# A minibinder against 3-oxoacyl-ACP reductase

The binder covers an exposed β-strand edge and the largely hydrophobic helix surfaces on either side of it. This surface belongs to 3-oxoacyl-ACP reductase from Pseudomonadota, and the sequence used may be only part of the enzyme.

Target sequence: MLNNQIALVTGASRGIGAAIAKTLGTQGATVIGTATSANGADAITAALKAANVKGIGLALDVTQPEQVDAVLKQIAELYGDVGILVNNAGITKDSVFRKMTPEQWKAVIDTNLNSLFNVTKQVVDGMADGVVV

Starting binder, 67 residues: SDDLELAAEIILRYIEENISADSDGLILVVIQEDGDELRVYFLLADGRIVEIRFRIENGRIVSYEVN

Structure prediction before any mutation:
Amino acid sequence: MLNNQIALVTGASRGIGAAIAKTLGTQGATVIGTATSANGADAITAALKAANVKGIGLALDVTQPEQVDAVLKQIAELYGDVGILVNNAGITKDSVFRKMTPEQWKAVIDTNLNSLFNVTKQVVDGMADGVVV
Amino acid sequence: SDDLELAAEIILRYIEENISADSDGLILVVIQEDGDELRVYFLLADGRIVEIRFRIENGRIVSYEVN
């Protein structure tokens, strides 16, 4: 049960992102889903309402750091701090992703989630010591 | 589809198992499609990375493994 959790799901208008958003919400999470267009965001809002899930759809291009920052501020003001981040948009399909060193992994996280700044930082620093698996 | 819902429920179980009252951190889930595979990476609050790899054949999940 996720009753006090705020989840941000990027690329949530279809496919696995939509399925994850719905599943997290049915377990009690407040779900902010994103799409790159306003039409996609509206579709997410409608899907969340249809499933009785708290939250909203927002437009977001994850490759634009200023948009990521603005969305995170909006979520913090309206709902609170994000505790679950599902990054389904904007990640490359590069096959080397899983073979990265902790330092390379930290660099990719910092670049792609730069405006998620302090929330991921402690976890990434811990990763450098524990990412042998 | 039913297979996407199954994948989402497996992902949810790992999220739920790794959220605790003592966790100070963000649970980060990174999703990557790679041909016939759906790869899901969890960055856990204690710094571990867990990978779930779903194999997809003809639009259906035929197996998954956790690494």

Every structure and every effect on binding described here is computed, and none is measured.

At the start, binder strand 1 pairs with the target backbone at G83, L85 and N87, while binder helix 1 lies across target I16, A19, I20 and T23. Each candidate is made from the best design so far and compared with it. Mutations are always in the binder.

## Helix 1 and the sheet

Problem: How does I49L, in strand 3, affect the predicted thermodynamic favourability of binding?

Solution: It is essentially unaffected, so the starting design stays. Isoleucine only grazes target W105, and leucine only grazes target I109. Exchanging similar hydrophobic side chains probably matters little where contact is so light.

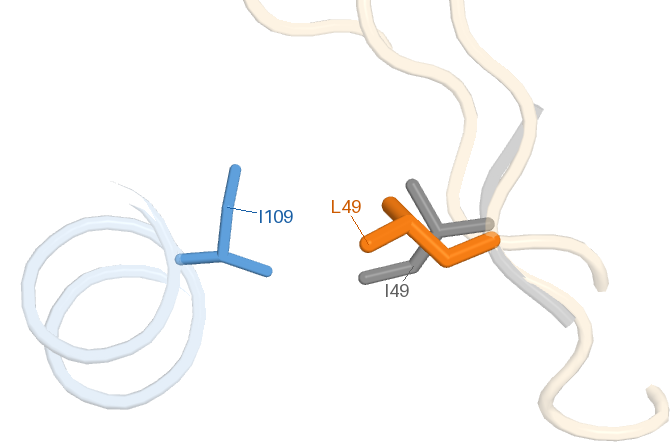
I49L near target I109, with the old side chain gray, the new one orange and target residues blue. Only one of the repeated predictions is pictured each time, with dashes for its possible hydrogen bonds; the text counts only contacts that most of the models share.

Problem: What impact do A8M in helix 1 and I49M in strand 3 have on modelled binding strength?

Solution: It decreases sharply, and both are discarded. Binder A8 sits against target A19, I20 and T23. Methionine also reaches target I16, but binder I11 loses target I20 and binder V30 loses target I91. Binder M49 merely brushes target K106. Crowding under the helix is a plausible cause, though this pair cannot separate the mutations.

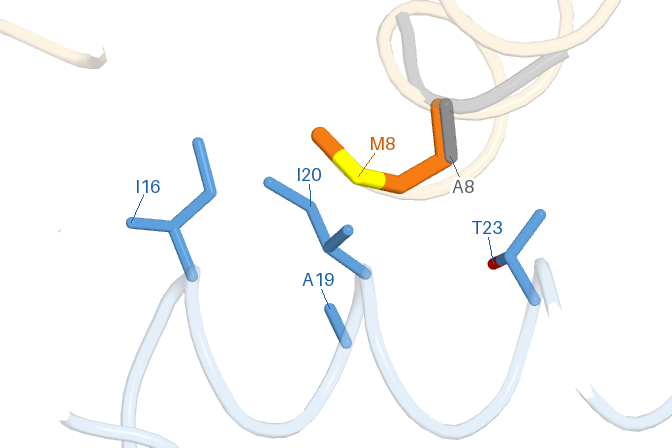
A8M beside target I16, A19, I20 and T23.

Problem: Assume I15W in helix 1 and V29W in strand 1 are introduced. Is binding predicted to drop?

Solution: Yes, it is predicted to drop steeply, and neither is kept. Binder W15 adds target L2 to its contact with I84. Binder W29 retains the strand pairing and spreads from target V86 onto I20, L24 and I84. Meanwhile binder I11, E16 and I19 lose packing, suggesting that the large rings displace their neighbours.

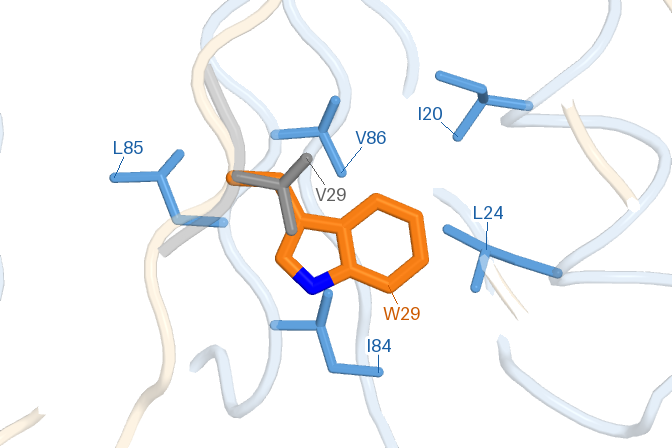
V29W among target I20, L24, I84, L85 and V86.

Problem: How does the computed favourability of binding respond to E51D in strand 3?

Solution: It stays about level, and the mutation is not adopted. Neither acid makes a lasting contact with the target, which likely explains why shortening the side chain has so little effect.

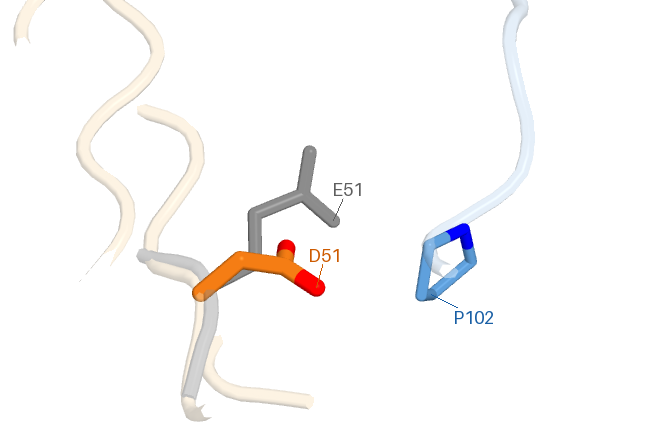
E51D shown with target P102.

## Strand 1 and its surroundings

Problem: What does E33K, in strand 1, do to predicted binding strength?

Solution: It decreases greatly, and E33K is rejected. The glutamate lies just within reach of target K93. With lysine, no reliable bound arrangement emerges, so its contacts cannot be read. Repulsion between positive charges is one possible explanation.

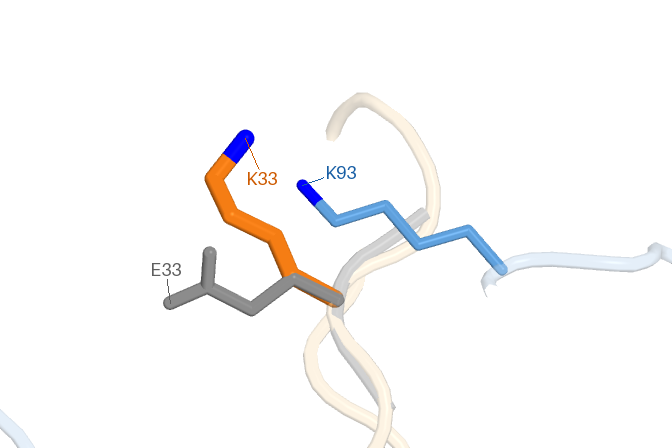
E33K laid onto the earlier design's pose, near target K93.

Problem: Suppose E33Q is made at the same position. Is binding expected to drop?

Solution: No, it is expected to stay level, and E33 remains. Glutamine gives up the faint contact with target K93 and forms no stable replacement. The negative charge therefore seems dispensable, and the trouble with lysine probably comes from adding a positive one.

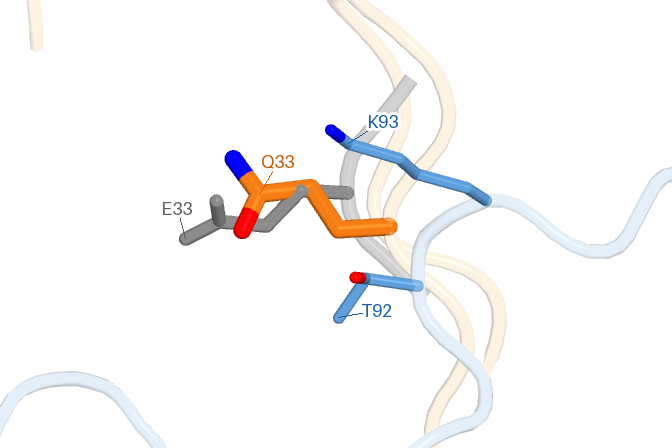
E33Q near target T92 and K93.

Problem: How is the modelled favourability of binding affected by V30G in strand 1?

Solution: It goes down, so valine stays. Binder V30 rests on target I91, whereas glycine hardly reaches target N87. Glycine removes the side chain and makes the backbone more flexible, and either could weaken a strand that has to pair with the target.

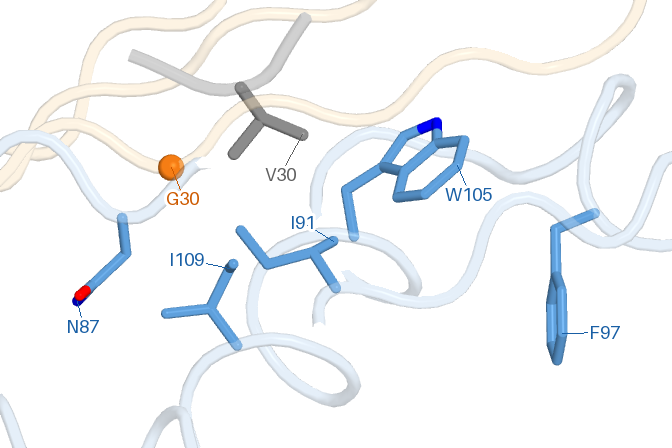
V30G with target N87, I91, F97, W105 and I109.

Problem: What is the impact of A8I, in helix 1, on computed binding strength?

Solution: It decreases, and A8I is set aside. Isoleucine keeps target A19 and T23 but loses alanine's contact with I20. Binder L4 also leaves target G15, and binder L12 leaves target L2. As suspected with methionine, extra bulk seems to stop the helix from seating closely.

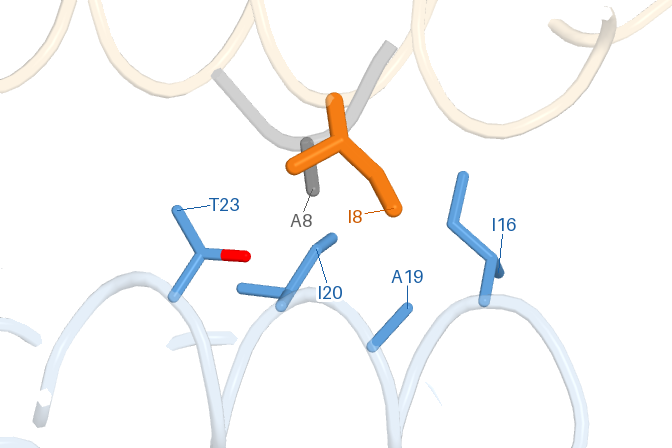
A8I facing target I16, A19, I20 and T23.

Problem: Assume strand 1 receives I27L and I31P. Is binding predicted to drop?

Solution: Yes, a drop is predicted, and the pair is discarded. Binder L27 preserves the backbone hydrogen bonds to target G83 and L85. Binder P31 still touches target V86 and N88, but loses I20 and the backbone bond to N87. Proline has no amide hydrogen to donate, making it the likelier cause, although it is not tested alone.

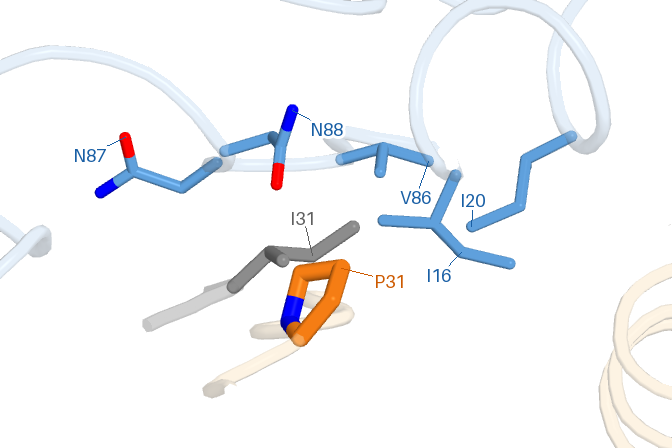
I31P beside target I16, I20, V86, N87 and N88.

Problem: How does L43M, in strand 2, affect the expected favourability of binding?

Solution: It is about the same, and the starting design still stands. Leucine has no persistent target contact here, and methionine just skims target W105. Binder V30 loses target I91 at no evident cost, so that particular contact appears expendable.

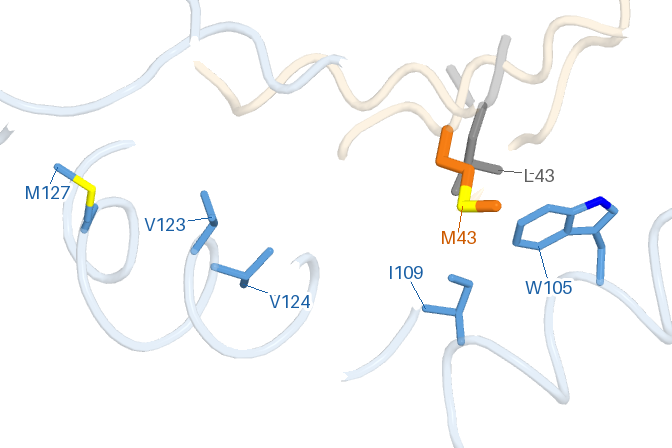
L43M with target W105, I109, V123, V124 and M127.

## The paired strand and the helix face

Problem: What impact does L28Q, in strand 1, have on predicted binding strength?

Solution: It increases, and this candidate becomes the best design so far. Leucine lies against target L85, while glutamine instead touches target T120 and hydrogen-bonds to it. An amide can partner a threonine hydroxyl as leucine cannot, which may contribute to the gain. The following candidates carry Q28.

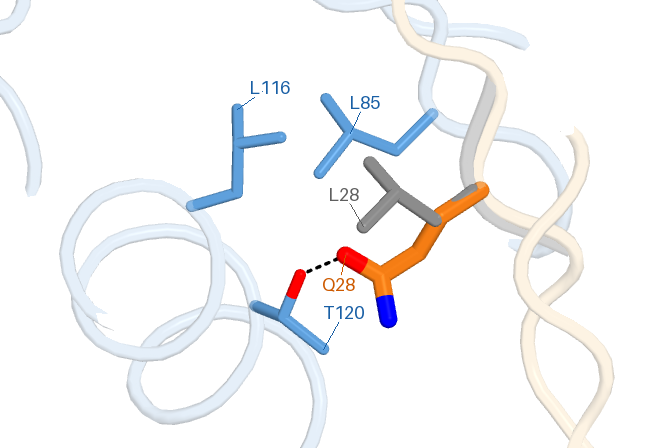
L28Q near target L85, L116 and T120.

Problem: Suppose A8Y is introduced in helix 1. Is binding expected to drop?

Solution: Yes, it is expected to fall sharply, so alanine stays. In the best design so far, binder A8 nestles against target A19 and I20. With tyrosine, the binder cannot be placed with confidence. Together with methionine and isoleucine, this points to a space that suits only a small side chain.

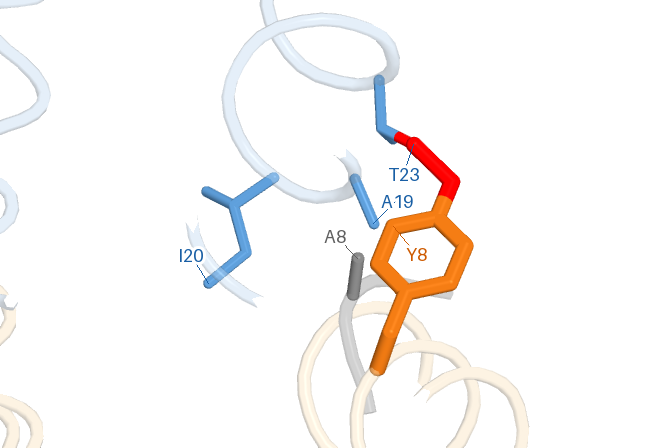
A8Y by target A19, I20 and T23.

Problem: How do V30N and I31T, both in strand 1, affect the computed favourability of binding?

Solution: It is little changed, and neither is carried forward. Binder position 30 trades target I91 and L116 for W105. Binder T31 gives up isoleucine's packing on target I20, V86 and N88, but keeps the backbone bond to N87 and gains a hydrogen bond to N88. Binder Q28 loses target T120, and binder Q32 loses target W105. Polar side chains seem tolerable here while the strand pairing survives.

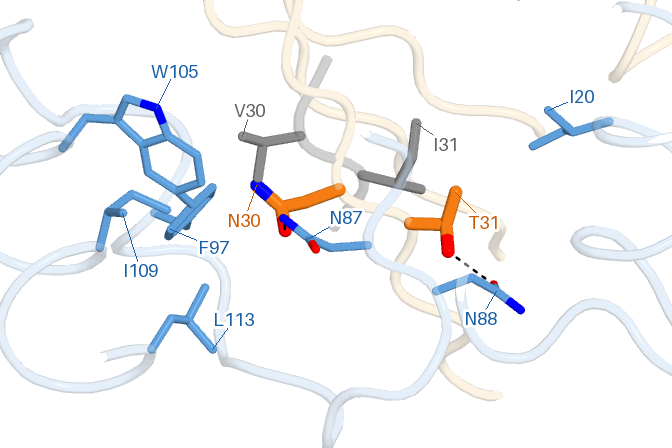
V30N and I31T with target I20, N87, N88, F97, W105, I109 and L113.

Problem: What do I19Q, in the loop after helix 1, and E33Q, in strand 1, do to modelled binding strength?

Solution: It is roughly unaffected, and the pair is not adopted. Binder Q19 stays against target Q5 and hydrogen-bonds to it, but loses isoleucine's contact with target I84. Binder Q33 drops glancing contacts with target I16 and T92. Binder L26 leaves target V123, and binder Q28 again leaves target T120. The new polar contact may simply offset the losses.

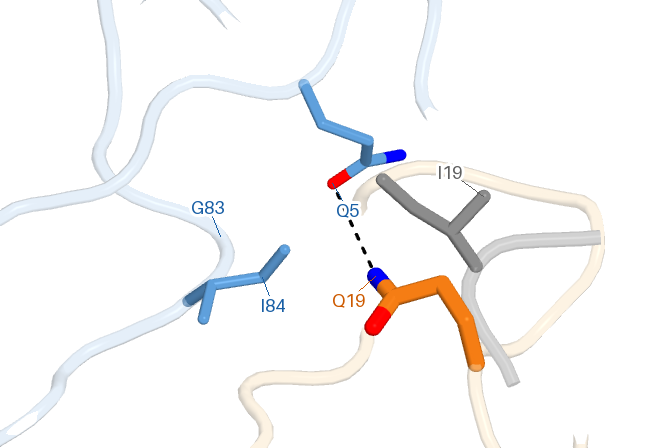
I19Q beside target Q5, G83 and I84.

## The rim and centre of the interface

Problem: Assume E5L in helix 1 and D34E in strand 1 are introduced. Is binding predicted to drop?

Solution: No, it is predicted to hold steady, and the best design so far is unchanged. Binder position 5 exchanges a salt bridge with target K22 for packing on target A19. Binder D34 only grazes target R98, whereas the longer glutamate forms a salt bridge with it. The effects may cancel, or both may be small.

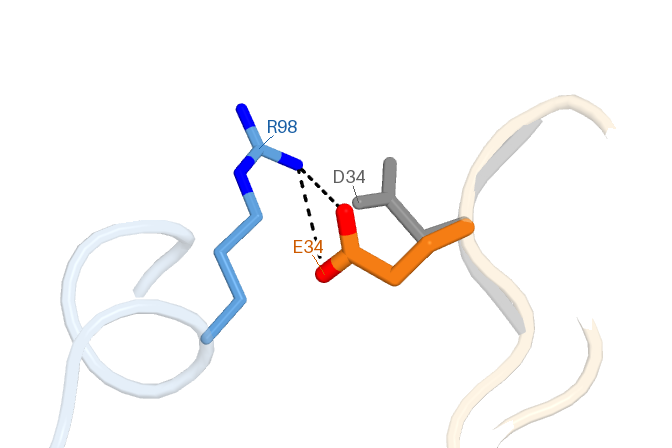
D34E next to target R98.

Problem: How is the predicted favourability of binding affected by L4D in helix 1 together with I27L in strand 1?

Solution: It goes up, and both join Q28 in the best design so far. Binder D4 touches target G15 and I16 as leucine does, and binder L27 keeps the backbone bonds to target G83 and L85. The binder shifts, bringing its I15 onto target L2 and L24, while its L26 loses target V123 and its Q28 loses target T120. Better seating of the helix may explain the gain, but neither mutation can be credited alone.

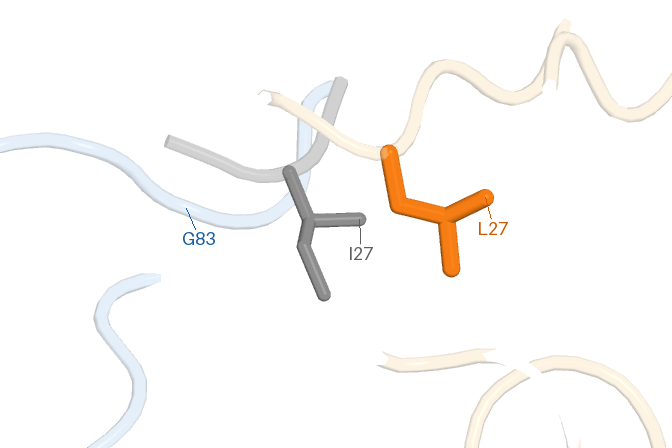
I27L beside target G83.

Problem: What is the impact of V29T, in strand 1, on expected binding strength?

Solution: It decreases, so valine is retained. Threonine keeps the backbone bonds to target L85 and N87 and the contact with V86. However, the binder moves, its I15 losing target L2 and its L26 losing target V82 and G83. The two side chains have similar shapes, so the hydroxyl probably sits poorly in these hydrophobic surroundings.

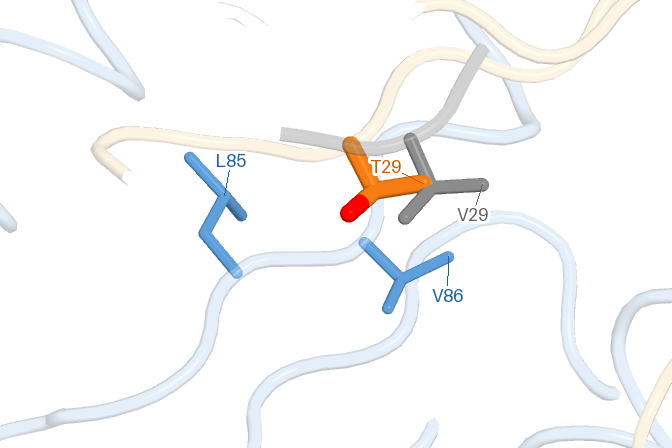
V29T against target L85 and V86.

Problem: Suppose E16K in helix 1 and I31R in strand 1 are made. Is binding predicted to drop?

Solution: Yes, a large drop is predicted, and both are rejected. Binder K16 stays on target L2 but swaps a hydrogen bond to the target M1 backbone for one to target Q27. Binder R31 touches target I16 and N88, losing I20, V86 and the backbone bond to N87. As the binder shifts, its Y41 gains target I109 and its I15 loses target L2. Broken strand pairing, also seen with proline, is a likely cause, though E16K may contribute.

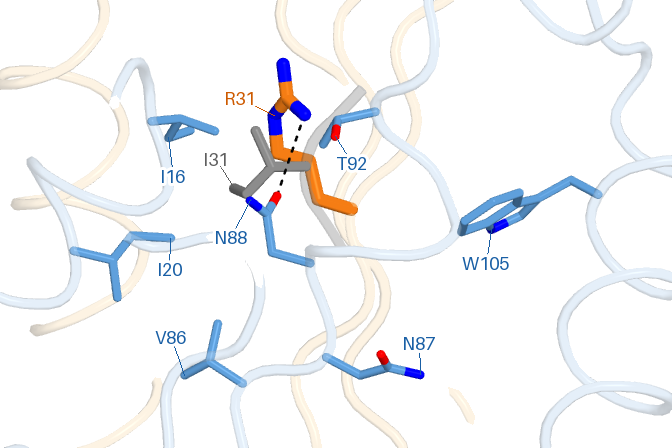
I31R among target I16, I20, V86, N87, N88, T92 and W105.

## The whole interface

The best design overall carries L4D, I27L and L28Q. It is predicted to bind more strongly than the starting binder, and its interface is modelled with confidence.

Final binder: SDDDELAAEIILRYIEENISADSDGLLQVVIQEDGDELRVYFLLADGRIVEIRFRIENGRIVSYEVN

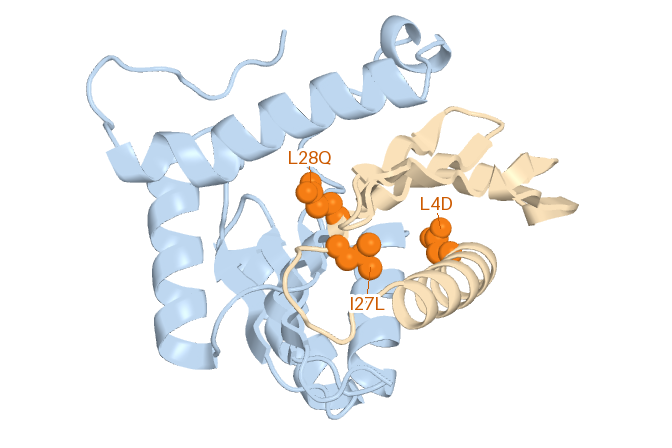
The final complex, with the target pale blue, the binder pale orange and the side chains at D4, L27 and Q28 as orange spheres.

The predictions favour unbroken pairing of binder positions 27, 29 and 31 with target G83, L85 and N87. Position 29 does best with compact, nonpolar valine. Position 31 takes isoleucine, or threonine alongside N30, and position 30 seems to need a side chain. Glutamine is favoured over leucine at 28, although it ends up against target L113, so a bond to T120 appears unnecessary.

On binder helix 1, the predictions favour alanine at 8, close against target A19 and I20. Hydrophobic binder I11, L12 and I15 cover the target patch formed by L2, I20, T23, L24, Q27 and I84. Aspartate at 4 is favoured in combination with leucine at 27. Binder positions 43, 49 and 51 tolerate the conservative changes tried.

The predictions argue against bulk at binder position 8, threonine at 29, glycine at 30 and lysine at 33. On the evidence of paired mutations only, they also disfavour tryptophans at 15 and 29, and proline or arginine at 31.